# Shaping a minibinder for a DNA methylase domain protein

The target is a DNA methylase adenine-specific domain-containing protein from Gammaproteobacteria: MSPETQQLISKALSLIEQSRFRMGTSRFVEAFIDRWAYLQTGLYPAKEEIPAELQPVAFELSHVLSAAMKRDPTSDVLGYVLSMSGFHKKGTNYFPTPPEIGRLMSLIIGSQSSANFYEPCCGSGINAIHWMENLIENHGPEALREASIYLEDIDPLMVKCCMIQLFHYFESRNTTPNMLSIVGIDTLSRRTKNIAYYAEKHSVSAATVAA

The starting binder has 71 residues and three helices: MSEEARAWLERADELYDRYEEQGAESLTEEELAHLSAAATQAAFATGNPDVIFGHPPISKEEWEELLARLE

Structure prediction before any mutation:
């Protein structure tokens, strides 16, 4: 992480600190991410409004975070900011998803000839970013254009952070994948999705109504 | 492209016209989110991510060029 990116992150944390008296920093960050994800995807309108006095802070925060992610697209900018704001990964059992489940997901989706990435507890999406960076470095951006990315997390806040961070990554690398699916779901139970984003090449998917 | 997706993009095109003529303040938050969501989907469909975070609007000509590249 460059010194310039560290300065942008320090500025972001300072902006978040300005919310402490009016909302509390954790509540502000959650409302901020909810609103940012909604404004970018058209999905899942934010339930909590940001008070008028904090709206300029939120606007500047989005600018500062976007600048940091554009400057260092392979650093976990949002993951770091969330951890410093009191959000920690919950419910992990320190065990990766069994390979059998990963293979099954690839077969269900039906792409045997494409590069596929599946991660069931994706968090902010940083592992997907590193996988895509490796793919581009080894095979060029056209390989990413043909790759399919499937991400899941039970925490809808993590799913929203993942969307925002991946979108910045795609912009920074001037390409998009064959398919992107990010869902909020318990991987093992496979219960009804509580949040989802889907995009693919050559087709447009209309926004879904928030659950 | 489905009929639902086509209608969704046609509404986004109408919102681009209003945005270009009257500015962002003429749009509600829901209308701005609709416009951004459509631009984001079009970016994935065409492979052009430049418009994902383009809240300074791209020109109407650039938007129409993007739509033309969708089938």
């Amino acid at each position: 992480m460059s010194p310039e990116t560290q300065q942008l992150i320090s500025k972001a944390l300072s902006l978040i600190e300005q919310s402490r008296f009016r909302m509390g920093t954790s509540r502000f960050v959650e409302a901020f991410i909810d609103r940012w994800a909604y404004l970018q995807t058209g999905l899942y309108p934010a339930k909590e409004e940001i008070p008028a006095e904090l709206q300029p802070v939120a606007f500047e925060l989005s600018h500062v975070l976007s600048a940091a992610m554009k400057r260092d697209p392979t650093s976990d900018v949002l993951g770091y900011v969330l951890s410093m704001s009191g959000f920690h990964k919950k419910g992990t059992n320190y065990f990766p998803t069994p390979p059998e489940i990963g293979r099954l997901m690839s077969l269900i989706i039906g792409s045997q000839s494409s590069a596929n990435f599946y991660e069931p507890c994706c968090g902010s999406g940083i592992n997907a970013i590193h996988w895509m960076e490796n793919l581009i470095e080894n095979h060029g951006p056209e390989a990413l254009r043909e790759a399919s990315i499937y991400l899941e997390d039970i925490d809808p806040l993590m799913v929203k952070c993942c969307m925002i961070q991946l979108f910045h990554y795609f912009e920074s690398r001037n390409t998009t994948p064959n398919m992107l699916s990010i869902v909020g779901i318990d991987t093992l139970s496979r219960r009804t999705k509580n949040i989802a984003y889907y995009a693919e090449k050559h087709s447009v998917s209309a926004a879904t109504v928030a659950a | 492209m489905s009929e639902e997706a086509r209608a969704w993009l046609e509404r986004a095109d109408e919102l681009y016209d209003r945005y270009e003529e009257q500015g962002a303040e003429s749009l509600t938050e829901e209308e701005l989110a609709h416009l951004s969501a459509a631009a984001t989907q079009a970016a994935f469909a065409t492979g052009n991510p430049d418009v994902i975070f383009g809240h300074p609007p791209i020109s109407k000509e650039e938007w129409e060029e993007l739509l033309a590249r969708l089938e």

The binder's second helix lies across the site, reaching from the target's Y38 and L39, past a hydrophobic patch around F167 and F170, to the stretch from Y197 to S205. The loop after that helix also meets the hydrophobic patch, while the first and third helices touch the target's V204.

All structures and binding effects here are computed, so however plausible they look, none is a measurement. Each trial alters the best design so far, called the baseline.

## The loop and the central helix

Can G54F be regarded as beneficial for engaging the target?

Result: Yes, it is predicted to help, and it enters the baseline. Neither glycine nor phenylalanine at this loop position holds a steady contact with the target in this comparison, so the contacts leave the gain unexplained.

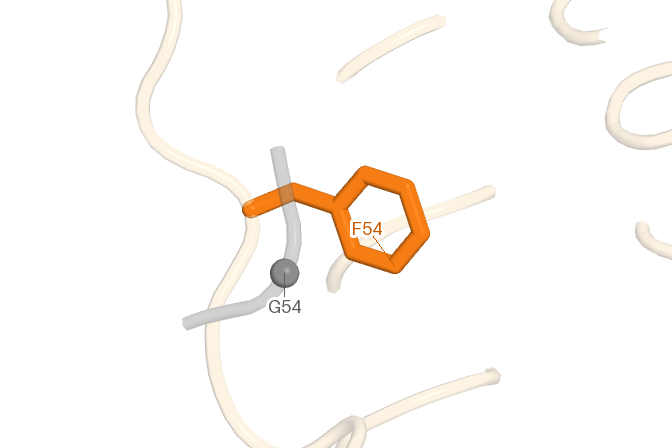
G54F, with the old residue gray and the new one orange; target residues, blue in close-ups, are too distant to be drawn here. Here and below, any dashes link polar atoms that lie close in one sampled model; only those that persist from model to model count as bonds in the text.

In which direction does I52W + I58M + L70V push binding?

Result: Downward, by prediction, so the baseline stands. In the binder's loop, I52 rests against the target's F167 and hydrogen-bonds through its backbone to target Q40. Tryptophan trades both for target S66, perhaps a poor exchange. Binder position 58 stays unengaged, while V70 in the third helix gains target V204.

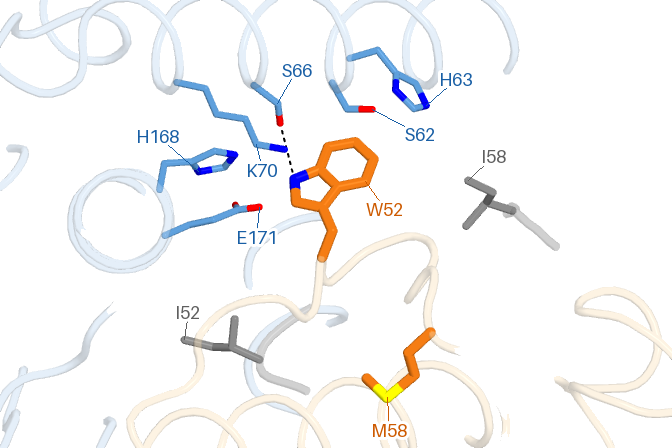
I52W and I58M near target S66, H168 and E171, with the old binder laid onto the new pose.

Would A37W + F44M + F53A be worth keeping?

Result: No, predicted binding declines sharply, and the binder cannot be placed reliably. In the baseline, its A37 meets target T41, its F44 nestles among target F167, F170, P177 and L180, and its F53 also covers target F167. Losing two rings from this patch or crowding position 37 could each be responsible.

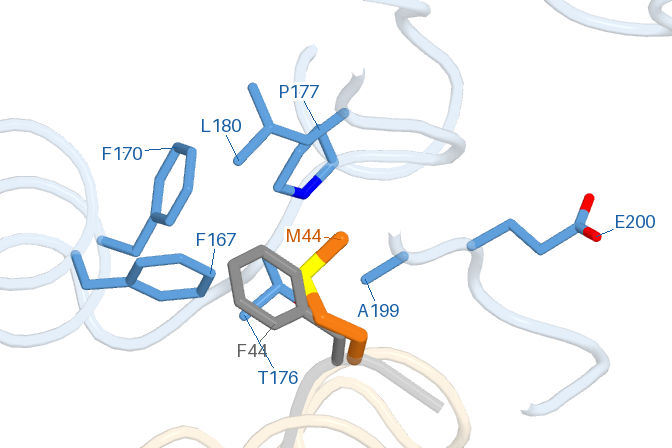
F44M among target F167, F170, P177 and L180.

Can A33M + A43R + I58Q + L67V be considered beneficial?

Result: No, it is predicted to be very detrimental, leaving no trustworthy bound structure. On the central helix, binder A33 sits against target Y38 and L39, and binder A43 grazes target T176. Longer side chains may not fit there. Binder positions 58 and 67 have no lasting contacts to lose.

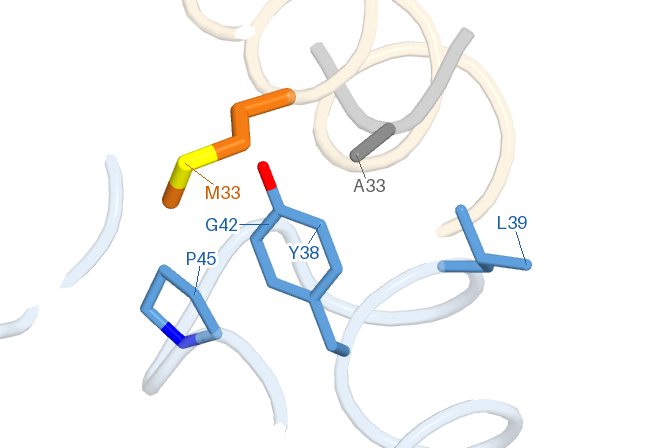
A33M laid onto the earlier pose, near target Y38, L39, G42 and P45.

Which way does S36G + V51F + F53H move binding?

Result: Upward in the prediction, and all three changes carry forward. Binder position 36 still skims target L39 and Q40, and position 51 remains unengaged. Histidine gives up the old ring's packing, merely brushing target Q40, while binder E29 gains packing against target R35. These contacts do not readily explain the improvement.

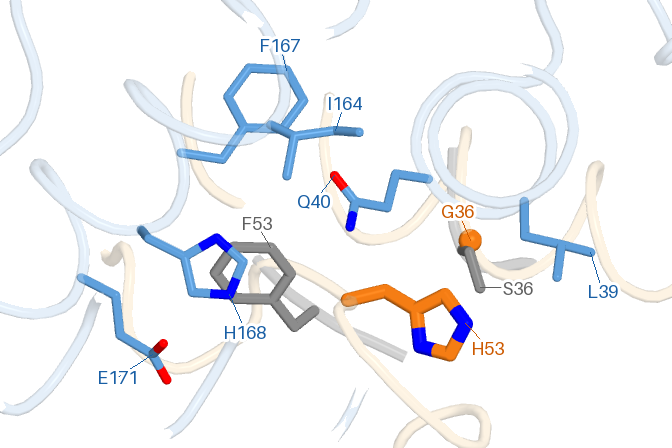
F53H and S36G with target L39, Q40, F167, H168 and E171.

## The helix face at target Y38 and L39

If A33D were adopted, would it be worth keeping?

Result: No, computed binding falls steeply, and no dependable pose emerges. The binder's alanine offers a methyl group to target Y38 and L39. Aspartate probably suffers because its charge would have to shed water against these largely nonpolar neighbours.

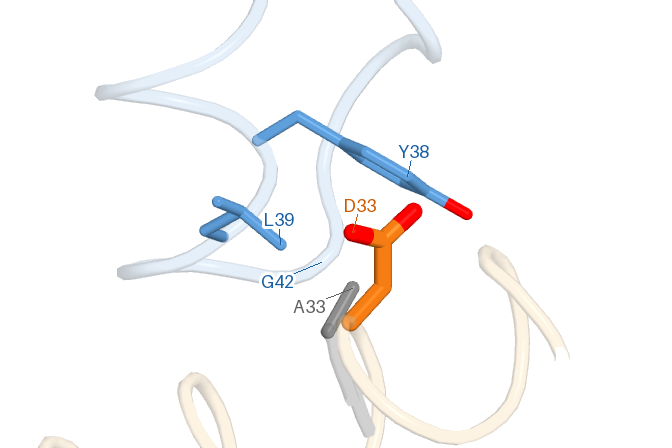
A33D laid onto the earlier pose, beside target Y38, L39 and G42.

Can A33V be regarded as beneficial?

Result: No, it is modelled as detrimental, and alanine stays. Valine keeps target Y38 and L39 and adds G42, but binder E29 loses its packing against target R35 and Y38. Even modest extra bulk may nudge this end of the helix away, and valine also suits helices less well.

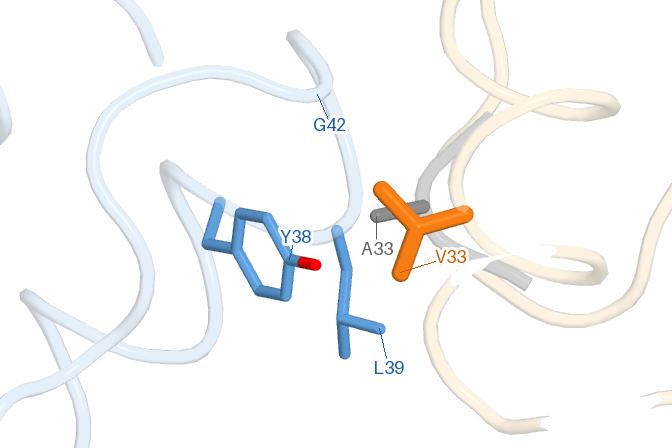
A33V beside target Y38, L39 and G42.

## The outer helices and target V204

In which direction does E4V + A43S + E62R push binding?

Result: Upward, as computed, making this the baseline. Binder position 4 eases away from target A206, binder S43 lightly touches target T176, and position 62 stays out of contact. Elsewhere, binder F51 gains target F167 and F170, and binder T40 gains target Y197, although binder A33 loses target L39. The added aromatic packing may help, but no single change can take credit.

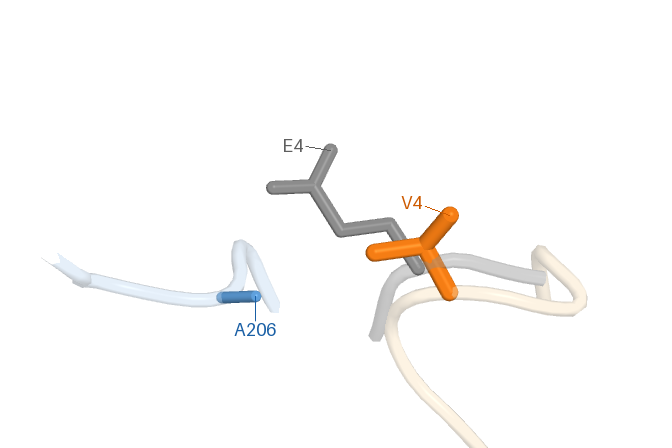
E4V next to target A206.

Would L70Y be worth keeping for binding purposes?

Result: No, predicted binding declines. Leucine leans against target V204, whereas tyrosine finds no steady partner. Binder A5 also loses target V204, and binder W8 loses target A206 and A207. The larger ring may unsettle this corner more than new contacts from binder A33 and F54 to target L39 can repay.

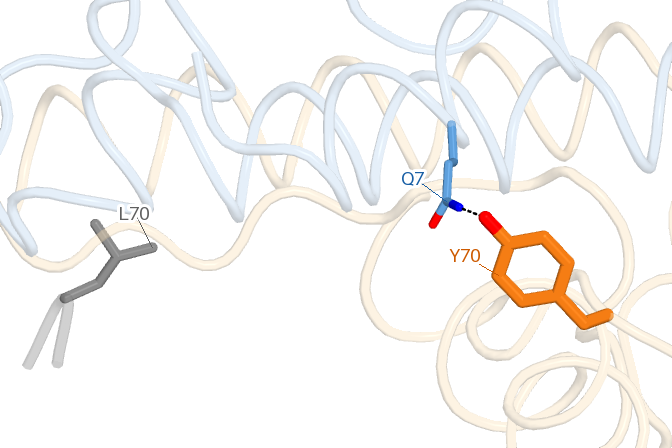
L70Y with target Q7, the old binder laid onto the new pose.

## The loop and its neighbouring helices

Can Q41L + F51Y + H53W be counted as beneficial?

Result: No, it is predicted to be strongly detrimental. Binder Q41 hydrogen-bonds to the target's Y197 and the backbone of its Y198 and S205, which leucine's side chain cannot do. Binder H53, in the present baseline, hydrogen-bonds to target W36, Q40 and E171, while tryptophan only grazes Q40. Binder position 51 also lets go of target F167, F170 and E171. Any of these losses could matter.

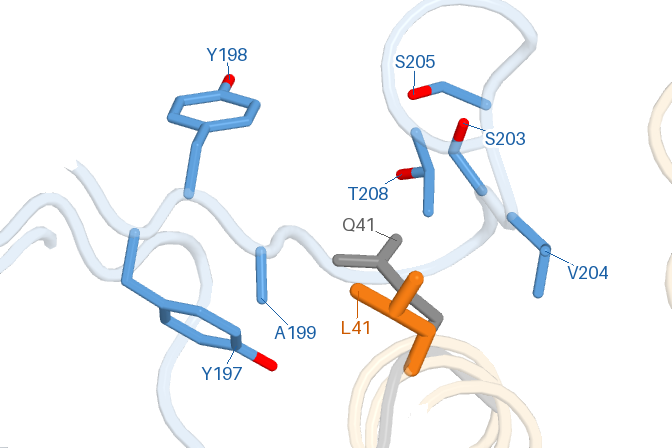
Q41L among target Y197, Y198, A199, V204 and S205.

Which way does L9M + A33Y + P49R + H53E push binding?

Result: Far downward in the prediction, with the binder's placement uncertain. The changes affect binder L9 at target V204, binder A33 at target Y38, and binder P49 against target F170, E171 and N174 to T176. Tyrosine may crowd position 33, and glutamate at binder position 53 may repel target E171, histidine's former partner.

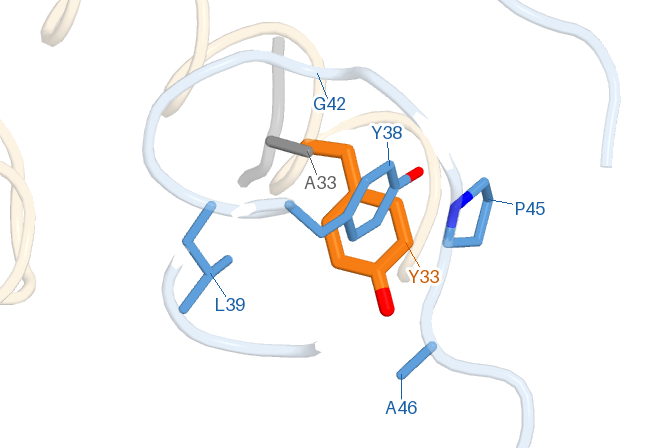
A33Y laid onto the earlier pose, near target Y38, L39, G42 and P45.

If L9N + G36A + F51Y + H55F were adopted, would it be worth keeping?

Result: No, expected binding drops heavily, and no convincing complex forms. Asparagine puts a polar group where binder L9 meets target V204, and alanine adds bulk near target L39 and Q40. Binder F51, on the hydrophobic patch, gains a hydroxyl, while binder H55, beside target S62 and H63, loses its polarity. Their effects cannot be separated.

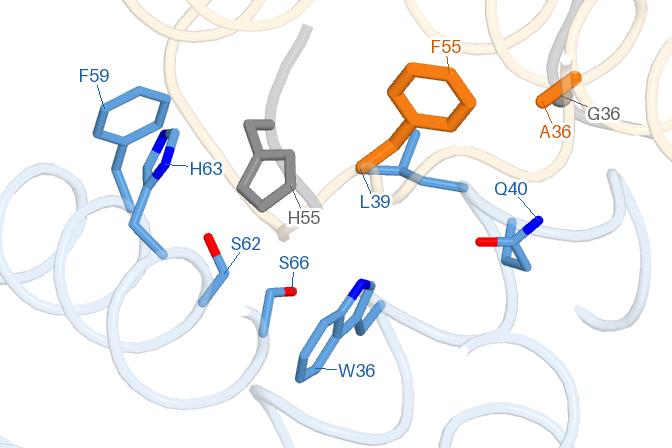
H55F and G36A with target L39, Q40, S62 and H63.

Can W8L + E30A + I52F + P56E be regarded as beneficial?

Result: Yes, predicted binding improves, and all four join the baseline. Binder I52 by now only skims target L39 and Q40. Phenylalanine settles against the former and makes a backbone hydrogen bond to the latter, which may outweigh the packing that binder W8 gives up at target V204, A206 and A207. Binder position 30 still brushes target Y38, and position 56 remains free.

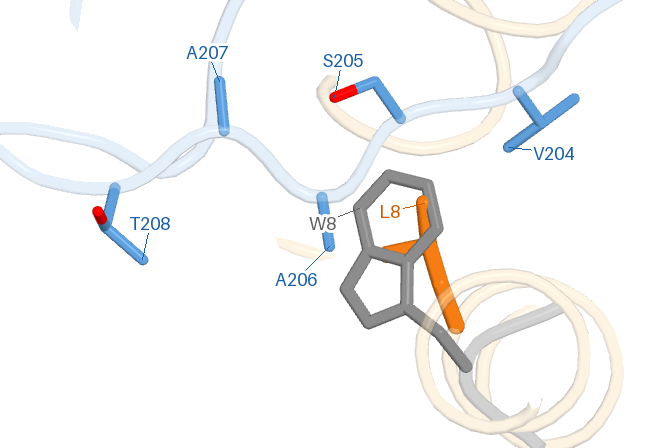
W8L alongside target V204 to T208.

In which direction does L32W + Q41T + P49N move binding?

Result: Steeply downward, as modelled. Threonine keeps target V204 but loses glutamine's hydrogen bonds, probably for lack of reach. Binder N49 hydrogen-bonds to target N174 yet leaves target F170, T175 and T176, and binder position 32 stays marginal. The backbones of binder F44 and A45 also lose their bonds to target R145, suggesting a displaced central helix.

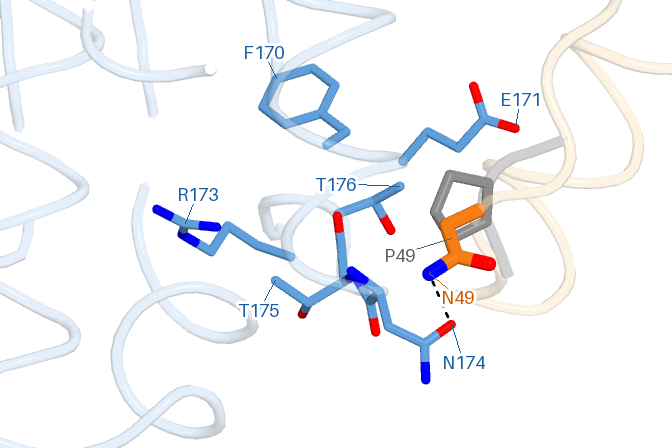
P49N near target F170, E171, N174 and T176.

Would G47W + F51I + F54Y be worth keeping?

Result: No, predicted binding declines greatly, leaving the pose unresolved. Binder F54 now sits in a pocket lined by target F32, R35, W36, I50, A58, F59 and S62, where a hydroxyl could be costly to bury. Alternatively, tryptophan may crowd target R145 and N174, or isoleucine may poorly replace the ring against target F167.

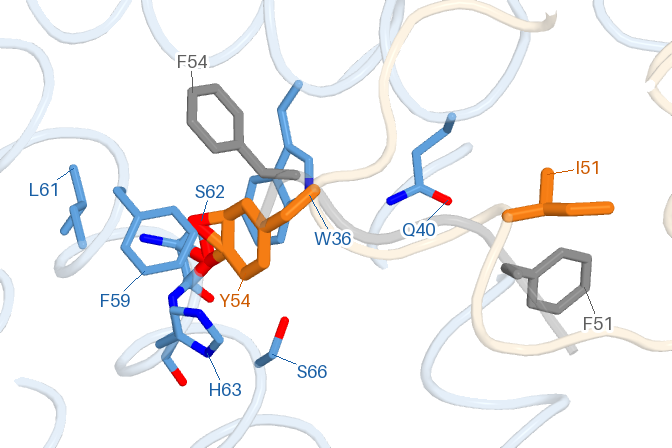
F54Y and F51I with target W36, Q40, F59 and S62.

## The whole interface

The best design, predicted to bind far better than the start, carries E4V + W8L + E30A + S36G + A43S + V51F + I52F + F53H + G54F + P56E + E62R: MSEVARALLERADELYDRYEEQGAESLTEAELAHLGAAATQASFATGNPDFFHFHEPISKERWEELLARLE

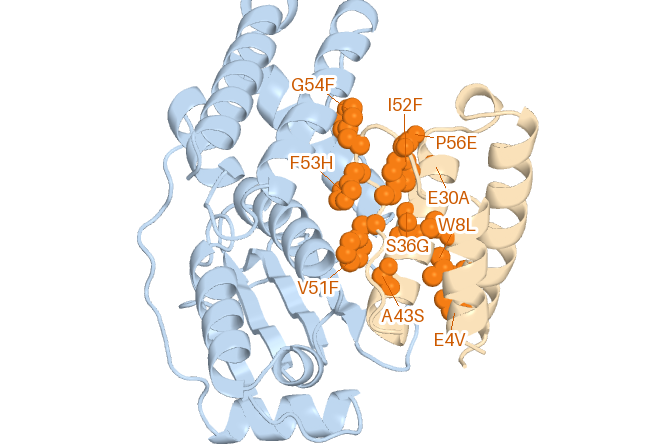
The final complex, with the target pale blue, the binder pale orange and the changed side chains as orange spheres.

On the binder's central helix, the predictions favor a small nonpolar A33 against target Y38, a long hydrogen-bonding Q41 reaching target Y197, and an aromatic F44 in the hydrophobic patch. Binder E29 adds a salt bridge to target R35. On the outer helices, aliphatic L9 and L70 flank target V204.

In the binder's loop, they favor P49, phenylalanines at 51, 52 and 54 for the target's nonpolar surfaces, and histidines at 53 and 55 for its hydrogen-bonding groups. Only positions 33, 54 and 70 are tested alone, so the other preferences are inferred from contacts and grouped changes.

The predictions argue against charge or bulk at binder position 33, tyrosine at 70 and, more tentatively, changes that give up the hydrogen bonds of Q41 and H53 or the rings of F44 and F51.